# Antibody Fv designs against a Comamonadaceae DNA-binding protein

Target sequence: MSIDQNGEQAKASPSLDLETRTTIDTATAAFYFSRRPKTLNKWAVYGSGPLQPIRINGRLAWNVAEIRTILAGGSQ

Starting Fv, numbered sequentially along each chain: VH: EVQLQQSGAELVKPGASVKLSCTASGFTITDFVFHWVKQRPEKGLEWIGRIRPSNGDTKYDPKFQDKATITADTSSNTAYLQLSSLTSEDTAVYYCAGVDLDGDMYWGQGTTLTVSS VL: DIQMTQSPASLSASVGETVTITCRASGNIPINVAWYQQKQGKSPQLLVYNNNILEDGVPSRFSGSGSGTQYSLKINSLQPEDFGSYYCQHYYGLGRTFGGGTKLEIK

Backbone model:
Amino acid sequence: MSIDQNGEQAKASPSLDLETRTTIDTATAAFYFSRRPKTLNKWAVYGSGPLQPIRINGRLAWNVAEIRTILAGGSQ
Amino acid sequence: EVQLQQSGAELVKPGASVKLSCTASGFTITDFVFHWVKQRPEKGLEWIGRIRPSNGDTKYDPKFQDKATITADTSSNTAYLQLSSLTSEDTAVYYCAGVDLDGDMYWGQGTTLTVSS
Amino acid sequence: DIQMTQSPASLSASVGETVTITCRASGNIPINVAWYQQKQGKSPQLLVYNNNILEDGVPSRFSGSGSGTQYSLKINSLQPEDFGSYYCQHYYGLGRTFGGGTKLEIK
Repeated sequence: MSIDQNGEQAKASPSLDLETRTTIDTATAAFYFSRRPKTLNKWAVYGSGPLQPIRINGRLAWNVAEIRTILAGGSQ
Repeated sequence: EVQLQQSGAELVKPGASVKLSCTASGFTITDFVFHWVKQRPEKGLEWIGRIRPSNGDTKYDPKFQDKATITADTSSNTAYLQLSSLTSEDTAVYYCAGVDLDGDMYWGQGTTLTVSS
Repeated sequence: DIQMTQSPASLSASVGETVTITCRASGNIPINVAWYQQKQGKSPQLLVYNNNILEDGVPSRFSGSGSGTQYSLKINSLQPEDFGSYYCQHYYGLGRTFGGGTKLEIK
């Protein structure tokens, strides 16, 4: 089983290789980084971390191409 | 354990320059972002700017653009704040703060700078 | 850059009271607001970020609210350990500007 308030399963999102969106929300980006969404929120608050989100009316949006670059070992 | 040790108190004359340091132990600063913050008792906290040591990228508050220079030396695990053309308005406590990849912020103990004729 | 006007500059209240501190931004900063507490002689500590999200370990008697250009920090049922200074900060765009601070003294 596995899904629901347990959040298992599946993840709600495709693997990064199958991701087709240009930008994604903080929860999905955190899933790809294997970090808590709180961590990514702190990257925005402190201007830290390997990338910064775009802000759309207060909502954070994360660029998938940048995520791919960082996770492929291109992060510096 | 992560620690940021700041350089000691400075007493300098107007017109001089000073370079304050913030040395990290317990981690390598290349994955961090470092901020500098000024505090005067009557004026509260003021963000000066920050540096990303991995590529040297800096950002400054416009009020400090011509006053402050932030650098980092990854080989000595140290971030620096240089202040130029000092005046009495630069008398303050200066804090460094480092942010790790988990989004946790660590503060140095502060450095007191006194600018006096 | 966007300025933060914080009020009041100082505030006295009794243990058990509820207080509210406000910040007005000089431009729209859609929820890009944090609140810090600083006790005398200590570094600032984050209380609230993204307007209304409590940092881990912060008591639920603290809450943030607001939108657009006006934001508030509310402290319900003040405790003796809440004495100190409070600062708002925006992080909209490239700036990370603090408000002028509020000194909270407990009667």

All structures and binding effects described here are computed, and none has been measured.

## The light-chain framework, CDR-L1 and CDR-L2

Step 1 combines light-chain I31→H in CDR-L1 with framework Y49→D, and predicted affinity is lower than for the starting design, which remains the current lead. I31 only grazes target G58, whereas Y49 lies against N41, K42 and V45 of the target helix. Losing that aromatic surface may be the cost, but the variant cannot be placed reliably, so its contacts are unknown.

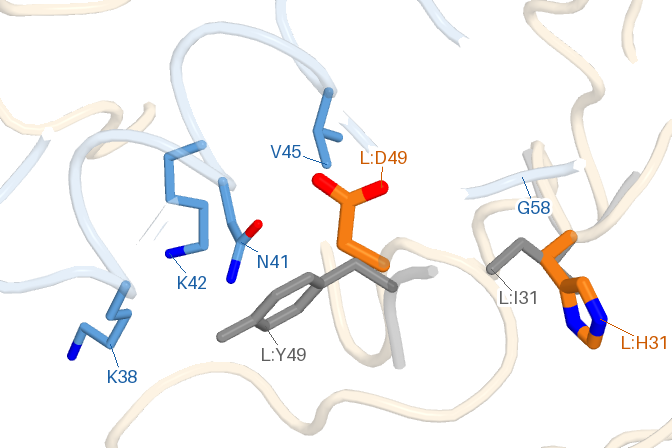
Light-chain Y49→D and I31→H, overlaid on the earlier pose near target K38, N41, K42, V45 and G58, with old side chains gray, new ones orange and target residues blue. Dashes in these pictures mark polar contacts in a single prediction; the discussion ignores those that don't recur across predictions.

Step 2, light-chain P30→S in CDR-L1, is predicted to bind more tightly and becomes the current lead. Proline merely brushes target G58, while serine hydrogen-bonds through its backbone to target R55, as light-chain N50 now also does through a new contact. Removing the proline ring frees a backbone NH and relaxes the loop, which may help it fit.

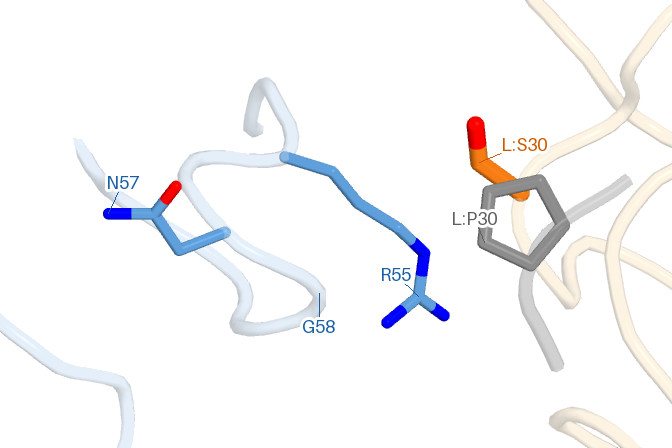
Light-chain P30→S with target R55, N57 and G58.

Step 3, light-chain N52→D in CDR-L2, leaves predicted affinity essentially unchanged and is not kept. Neither residue stays in touch with the target, so the added charge has no evident partner.

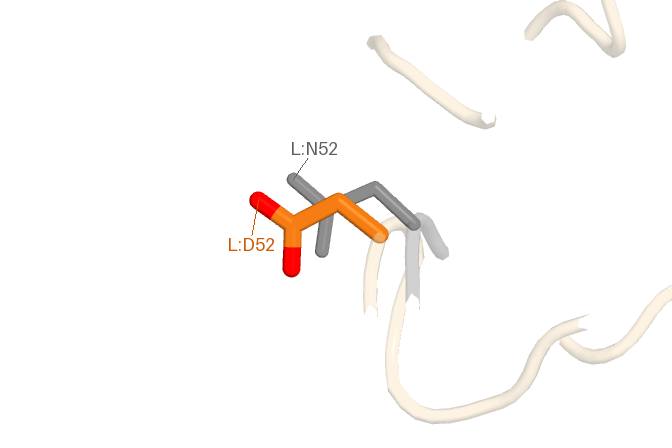
Light-chain N52→D, with no target residue close enough to draw.

## CDR-H3 and the target helix

Step 4 pairs heavy-chain G103→A in CDR-H3 with light-chain I31→G. Predicted affinity is about the same, and the current lead stands. Alanine rests against target T39 and K42, which glycine only skims. However, light-chain position 31 loses its contact with target R55, and the bond from light-chain N50 to R55 disappears. Gain and loss may cancel.

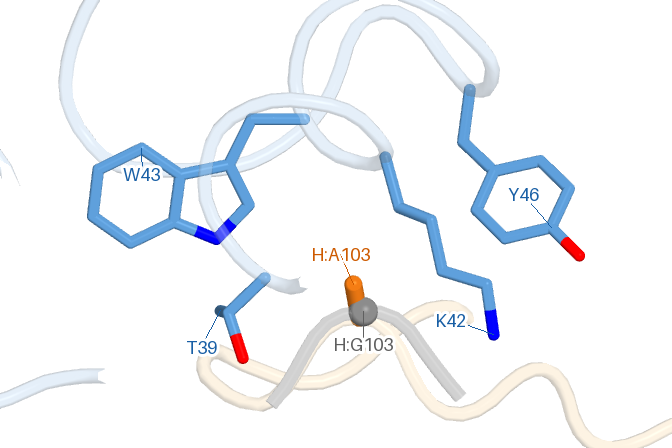
Heavy-chain G103→A with target T39, K42, W43 and Y46.

In step 5, heavy-chain N55→S in CDR-H2 and M105→A in CDR-H3 give higher predicted affinity, and both are carried forward. Position 55 stays clear of the target, and alanine keeps methionine's contact with target Y46. Heavy-chain R52 adds a hydrogen bond to the target G47 backbone and a contact with S48, while the heavy-chain G103 backbone bonds to target K42. A smaller residue at 105 may let the heavy chain settle closer, though neither swap is tested alone.

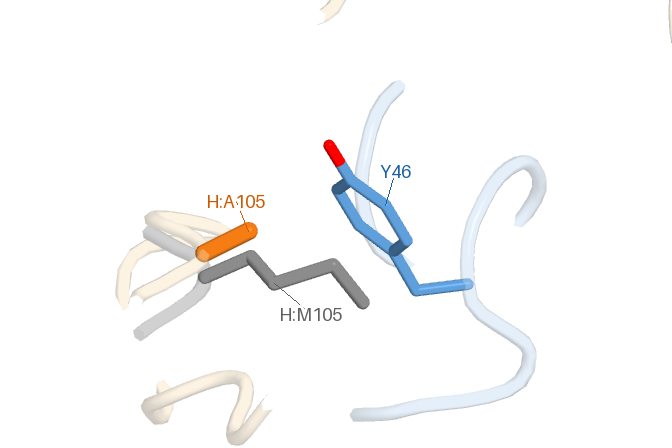
Heavy-chain M105→A with target Y46.

Step 6 introduces heavy-chain G103→Q and light-chain N32→D in CDR-L1. The variant is predicted to bind more tightly and takes over as the current lead. Where glycine offers a backbone bond to target K42, glutamine reaches across T39, K42 and W43 and hydrogen-bonds to S48. D32 turns a hydrogen bond with target R55 into a salt bridge, and its neighbors S30 and I31 gain contacts. Together these appear to outweigh losses in CDR-H3, including the salt bridge from heavy-chain D102 to target R35.

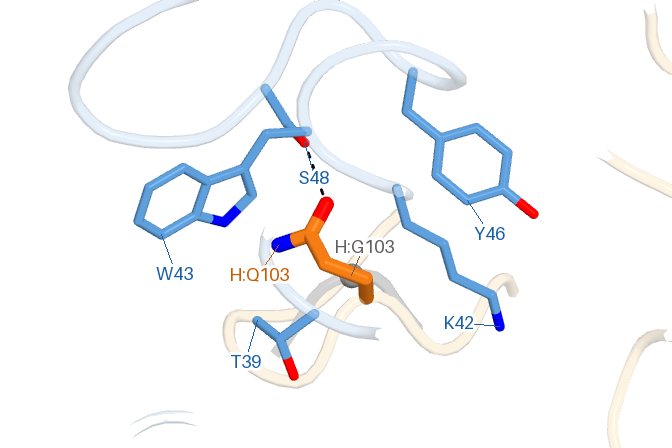
Heavy-chain G103→Q with target T39, K42, W43, Y46 and S48.

## The target helix and G47–G49 loop

With heavy-chain R52→K in CDR-H2 and light-chain E55→R in CDR-L2, step 7 has much lower predicted affinity and is discarded. R52 bonds to the target backbone at G47 and G49, but lysine, lacking arginine's broad array of hydrogen-bond donors, hardly reaches them. Reversing the charge of E55 removes its salt bridge with target K42. Either loss could matter, and a new bridge from light-chain D56 to target R36 does not compensate.

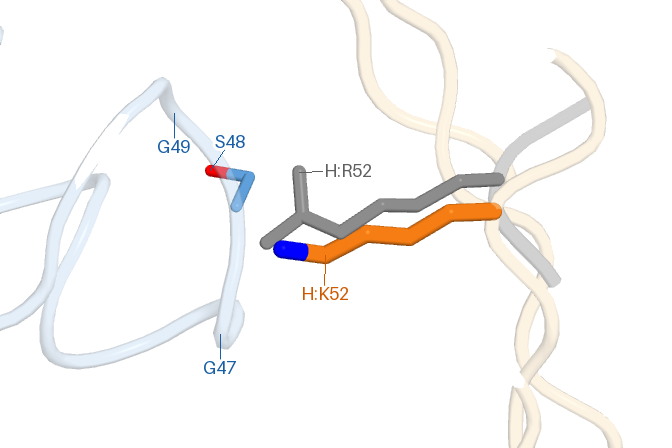
Heavy-chain R52→K with target G47, S48 and G49.

Step 8, light-chain N50→K in CDR-L2 with R96→Y in CDR-L3, is predicted to bind far more weakly, so the current lead stays. N50 bonds to the backbone of target N41, and lysine still engages that residue. R96 bonds to the target backbone at A44 and V45 and touches Y46, whereas tyrosine bonds at V45 and G47. Heavy-chain H35 and R52 also lose contacts. Arginine probably suits the exposed carbonyls at the helix end better, although the added lysine may also be unwelcome on this basic surface.

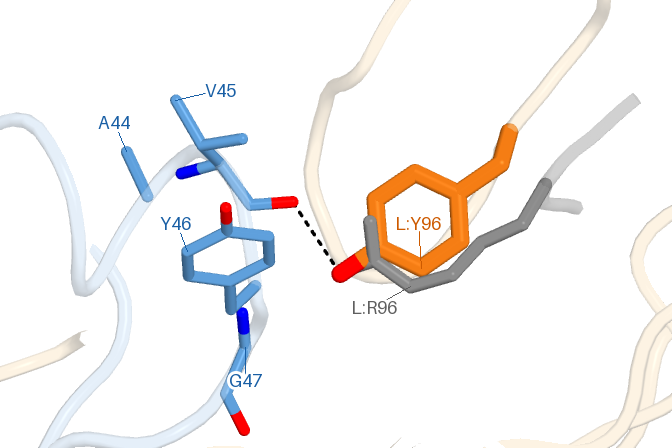
Light-chain R96→Y with target A44, V45, Y46 and G47.

Step 9 makes the swaps heavy-chain R52→T and light-chain S30→Y; predicted affinity is lower, and neither is kept. Tyrosine, like serine, lies against target R55. Threonine seems too short to reach target G47–G49, and heavy-chain R50 only partly fills in by bonding to G47.

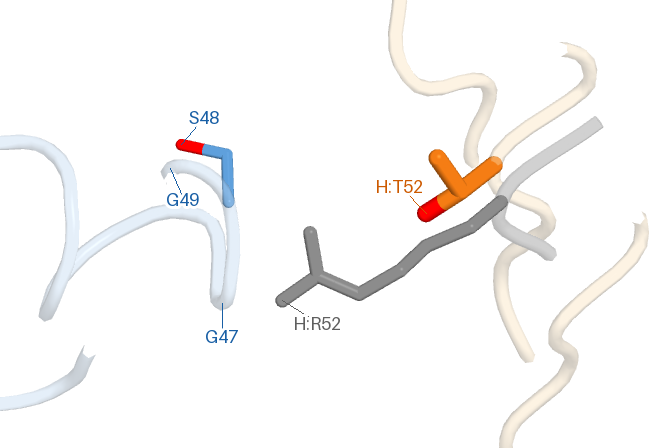
Heavy-chain R52→T with target G47, S48 and G49.

## CDR-L1, CDR-H1 and CDR-L3

Step 10, light-chain I29→E in CDR-L1, makes no clear difference to predicted affinity and is set aside. Neither side chain holds a target contact, but others shift. Heavy-chain R50 replaces R52 at target G47, light-chain Y92 and L94 gain contacts, and heavy-chain H35 stops leaning on target Y46.

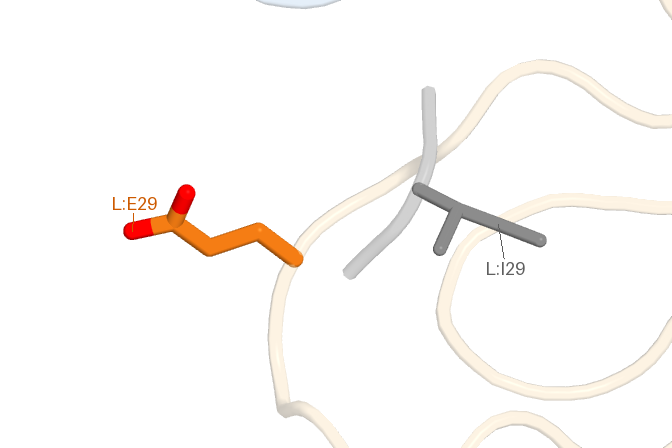
Light-chain I29→E, with the old binder overlaid on the new pose and no target residue close enough to draw.

Predicted affinity is likewise similar in step 11, light-chain I31→V, and the current lead is retained. Isoleucine touches target G58 and L60, while the shorter valine just grazes G58, and light-chain N50 loses its bond to target N41. These contacts seem to contribute little.

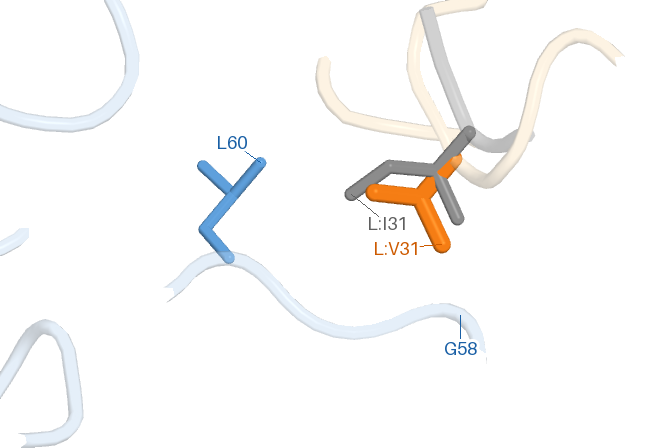
Light-chain I31→V with target G58 and L60.

Step 12 combines light-chain I31→S and N50→Y. It is predicted to bind about as tightly as the current lead and is not adopted. Serine gives up target G58 and L60, but tyrosine trades the N41 bond for a contact with L60 and a bond to its backbone, perhaps an even exchange.

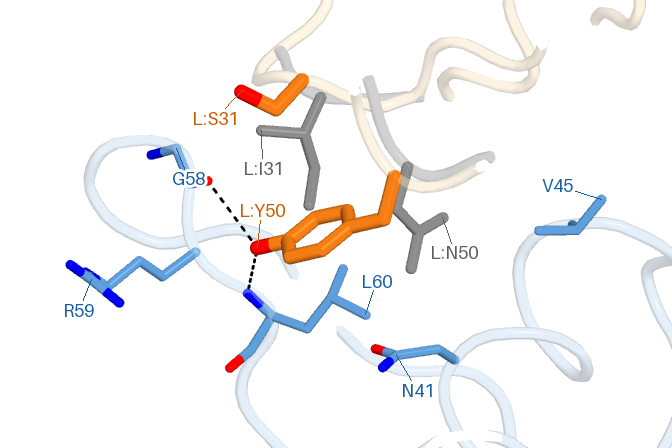
Light-chain N50→Y and I31→S with target N41, V45, G58, R59 and L60.

Heavy-chain F32→Y in CDR-H1, step 13, has no appreciable effect on predicted affinity and is dropped. Neither ring makes lasting contact with the target.

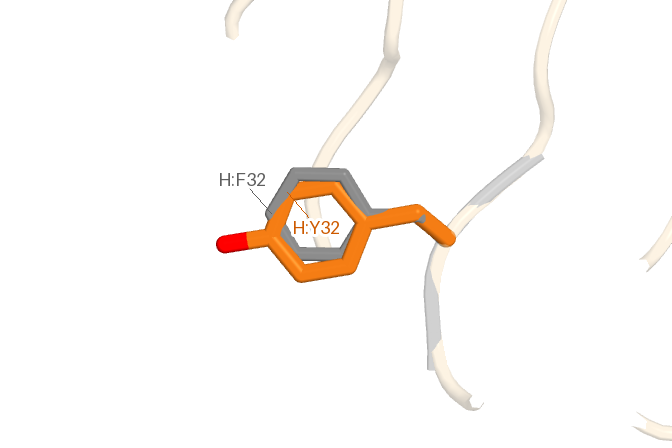
Heavy-chain F32→Y, with no target residue close enough to draw.

For step 14, heavy-chain R52→T with light-chain Y91→V in CDR-L3, predicted affinity is lower and the current lead holds. Threonine again abandons target G47–G49. Y91 covers target A44 and V45, but valine reaches only V45. Every variant lacking R52 is predicted to bind more weakly, which suggests it matters, although each carries a second swap.

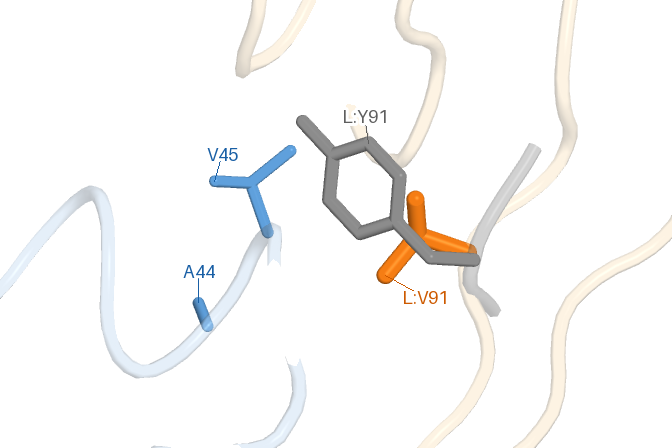
Light-chain Y91→V with target A44 and V45.

Step 15 joins light-chain I29→E with D32→N. Predicted affinity is higher, and this becomes the current lead. E29 again stays off the target. The restored N32 exchanges the salt bridge to target R55 for hydrogen bonds to R55 and the G58 backbone, helped by an amide that can donate as well as accept. Light-chain I31 and L46 gain contacts with target R55 and Y46, respectively. Since I29→E alone is neutral, the gain probably comes from N32 or from the pairing.

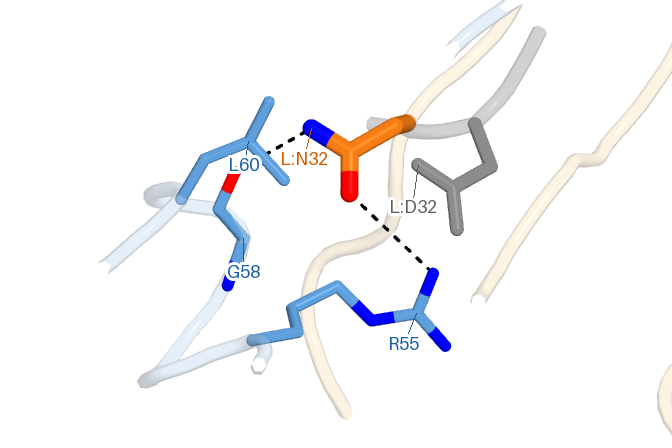
Light-chain D32→N with target R55, G58 and L60.

## The whole interface

The step 15 design is the best overall, with a confidently modelled interface and much higher predicted affinity than the start. It carries heavy-chain N55→S, G103→Q and M105→A, and light-chain I29→E and P30→S.

Final sequence: VH: EVQLQQSGAELVKPGASVKLSCTASGFTITDFVFHWVKQRPEKGLEWIGRIRPSSGDTKYDPKFQDKATITADTSSNTAYLQLSSLTSEDTAVYYCAGVDLDQDAYWGQGTTLTVSS VL: DIQMTQSPASLSASVGETVTITCRASGNESINVAWYQQKQGKSPQLLVYNNNILEDGVPSRFSGSGSGTQYSLKINSLQPEDFGSYYCQHYYGLGRTFGGGTKLEIK

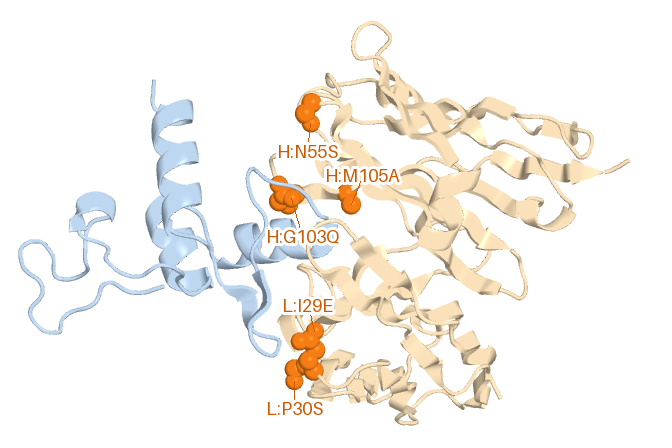
The final complex, with the target pale blue, the binder pale orange and side chains that differ from the start shown as orange spheres.

## What this target wants

Along the target's K38–Y46 helix, the predictions favor acidic light-chain E55 and D56 opposite K42 and K38, and aromatic light-chain Y49 and Y91 around V45. They also favor a long polar residue at heavy-chain 103, with alanine sufficient at heavy-chain 105 beside target Y46. The exposed backbone from target A44 to G49 suits hydrogen-bond donors: light-chain R96 and heavy-chain H35, R50 and R52. Around target R55 and G58, the preferred design has serine at light-chain 30 and asparagine at 32, supported by light-chain H90 and Y92, while position 31 tolerates several smaller residues.

The predictions argue against proline at light-chain 30. On the less certain evidence of paired swaps, they also disfavor replacing heavy-chain R52 or light-chain R96, removing the Y49 or Y91 rings, and placing positive charge opposite target K42.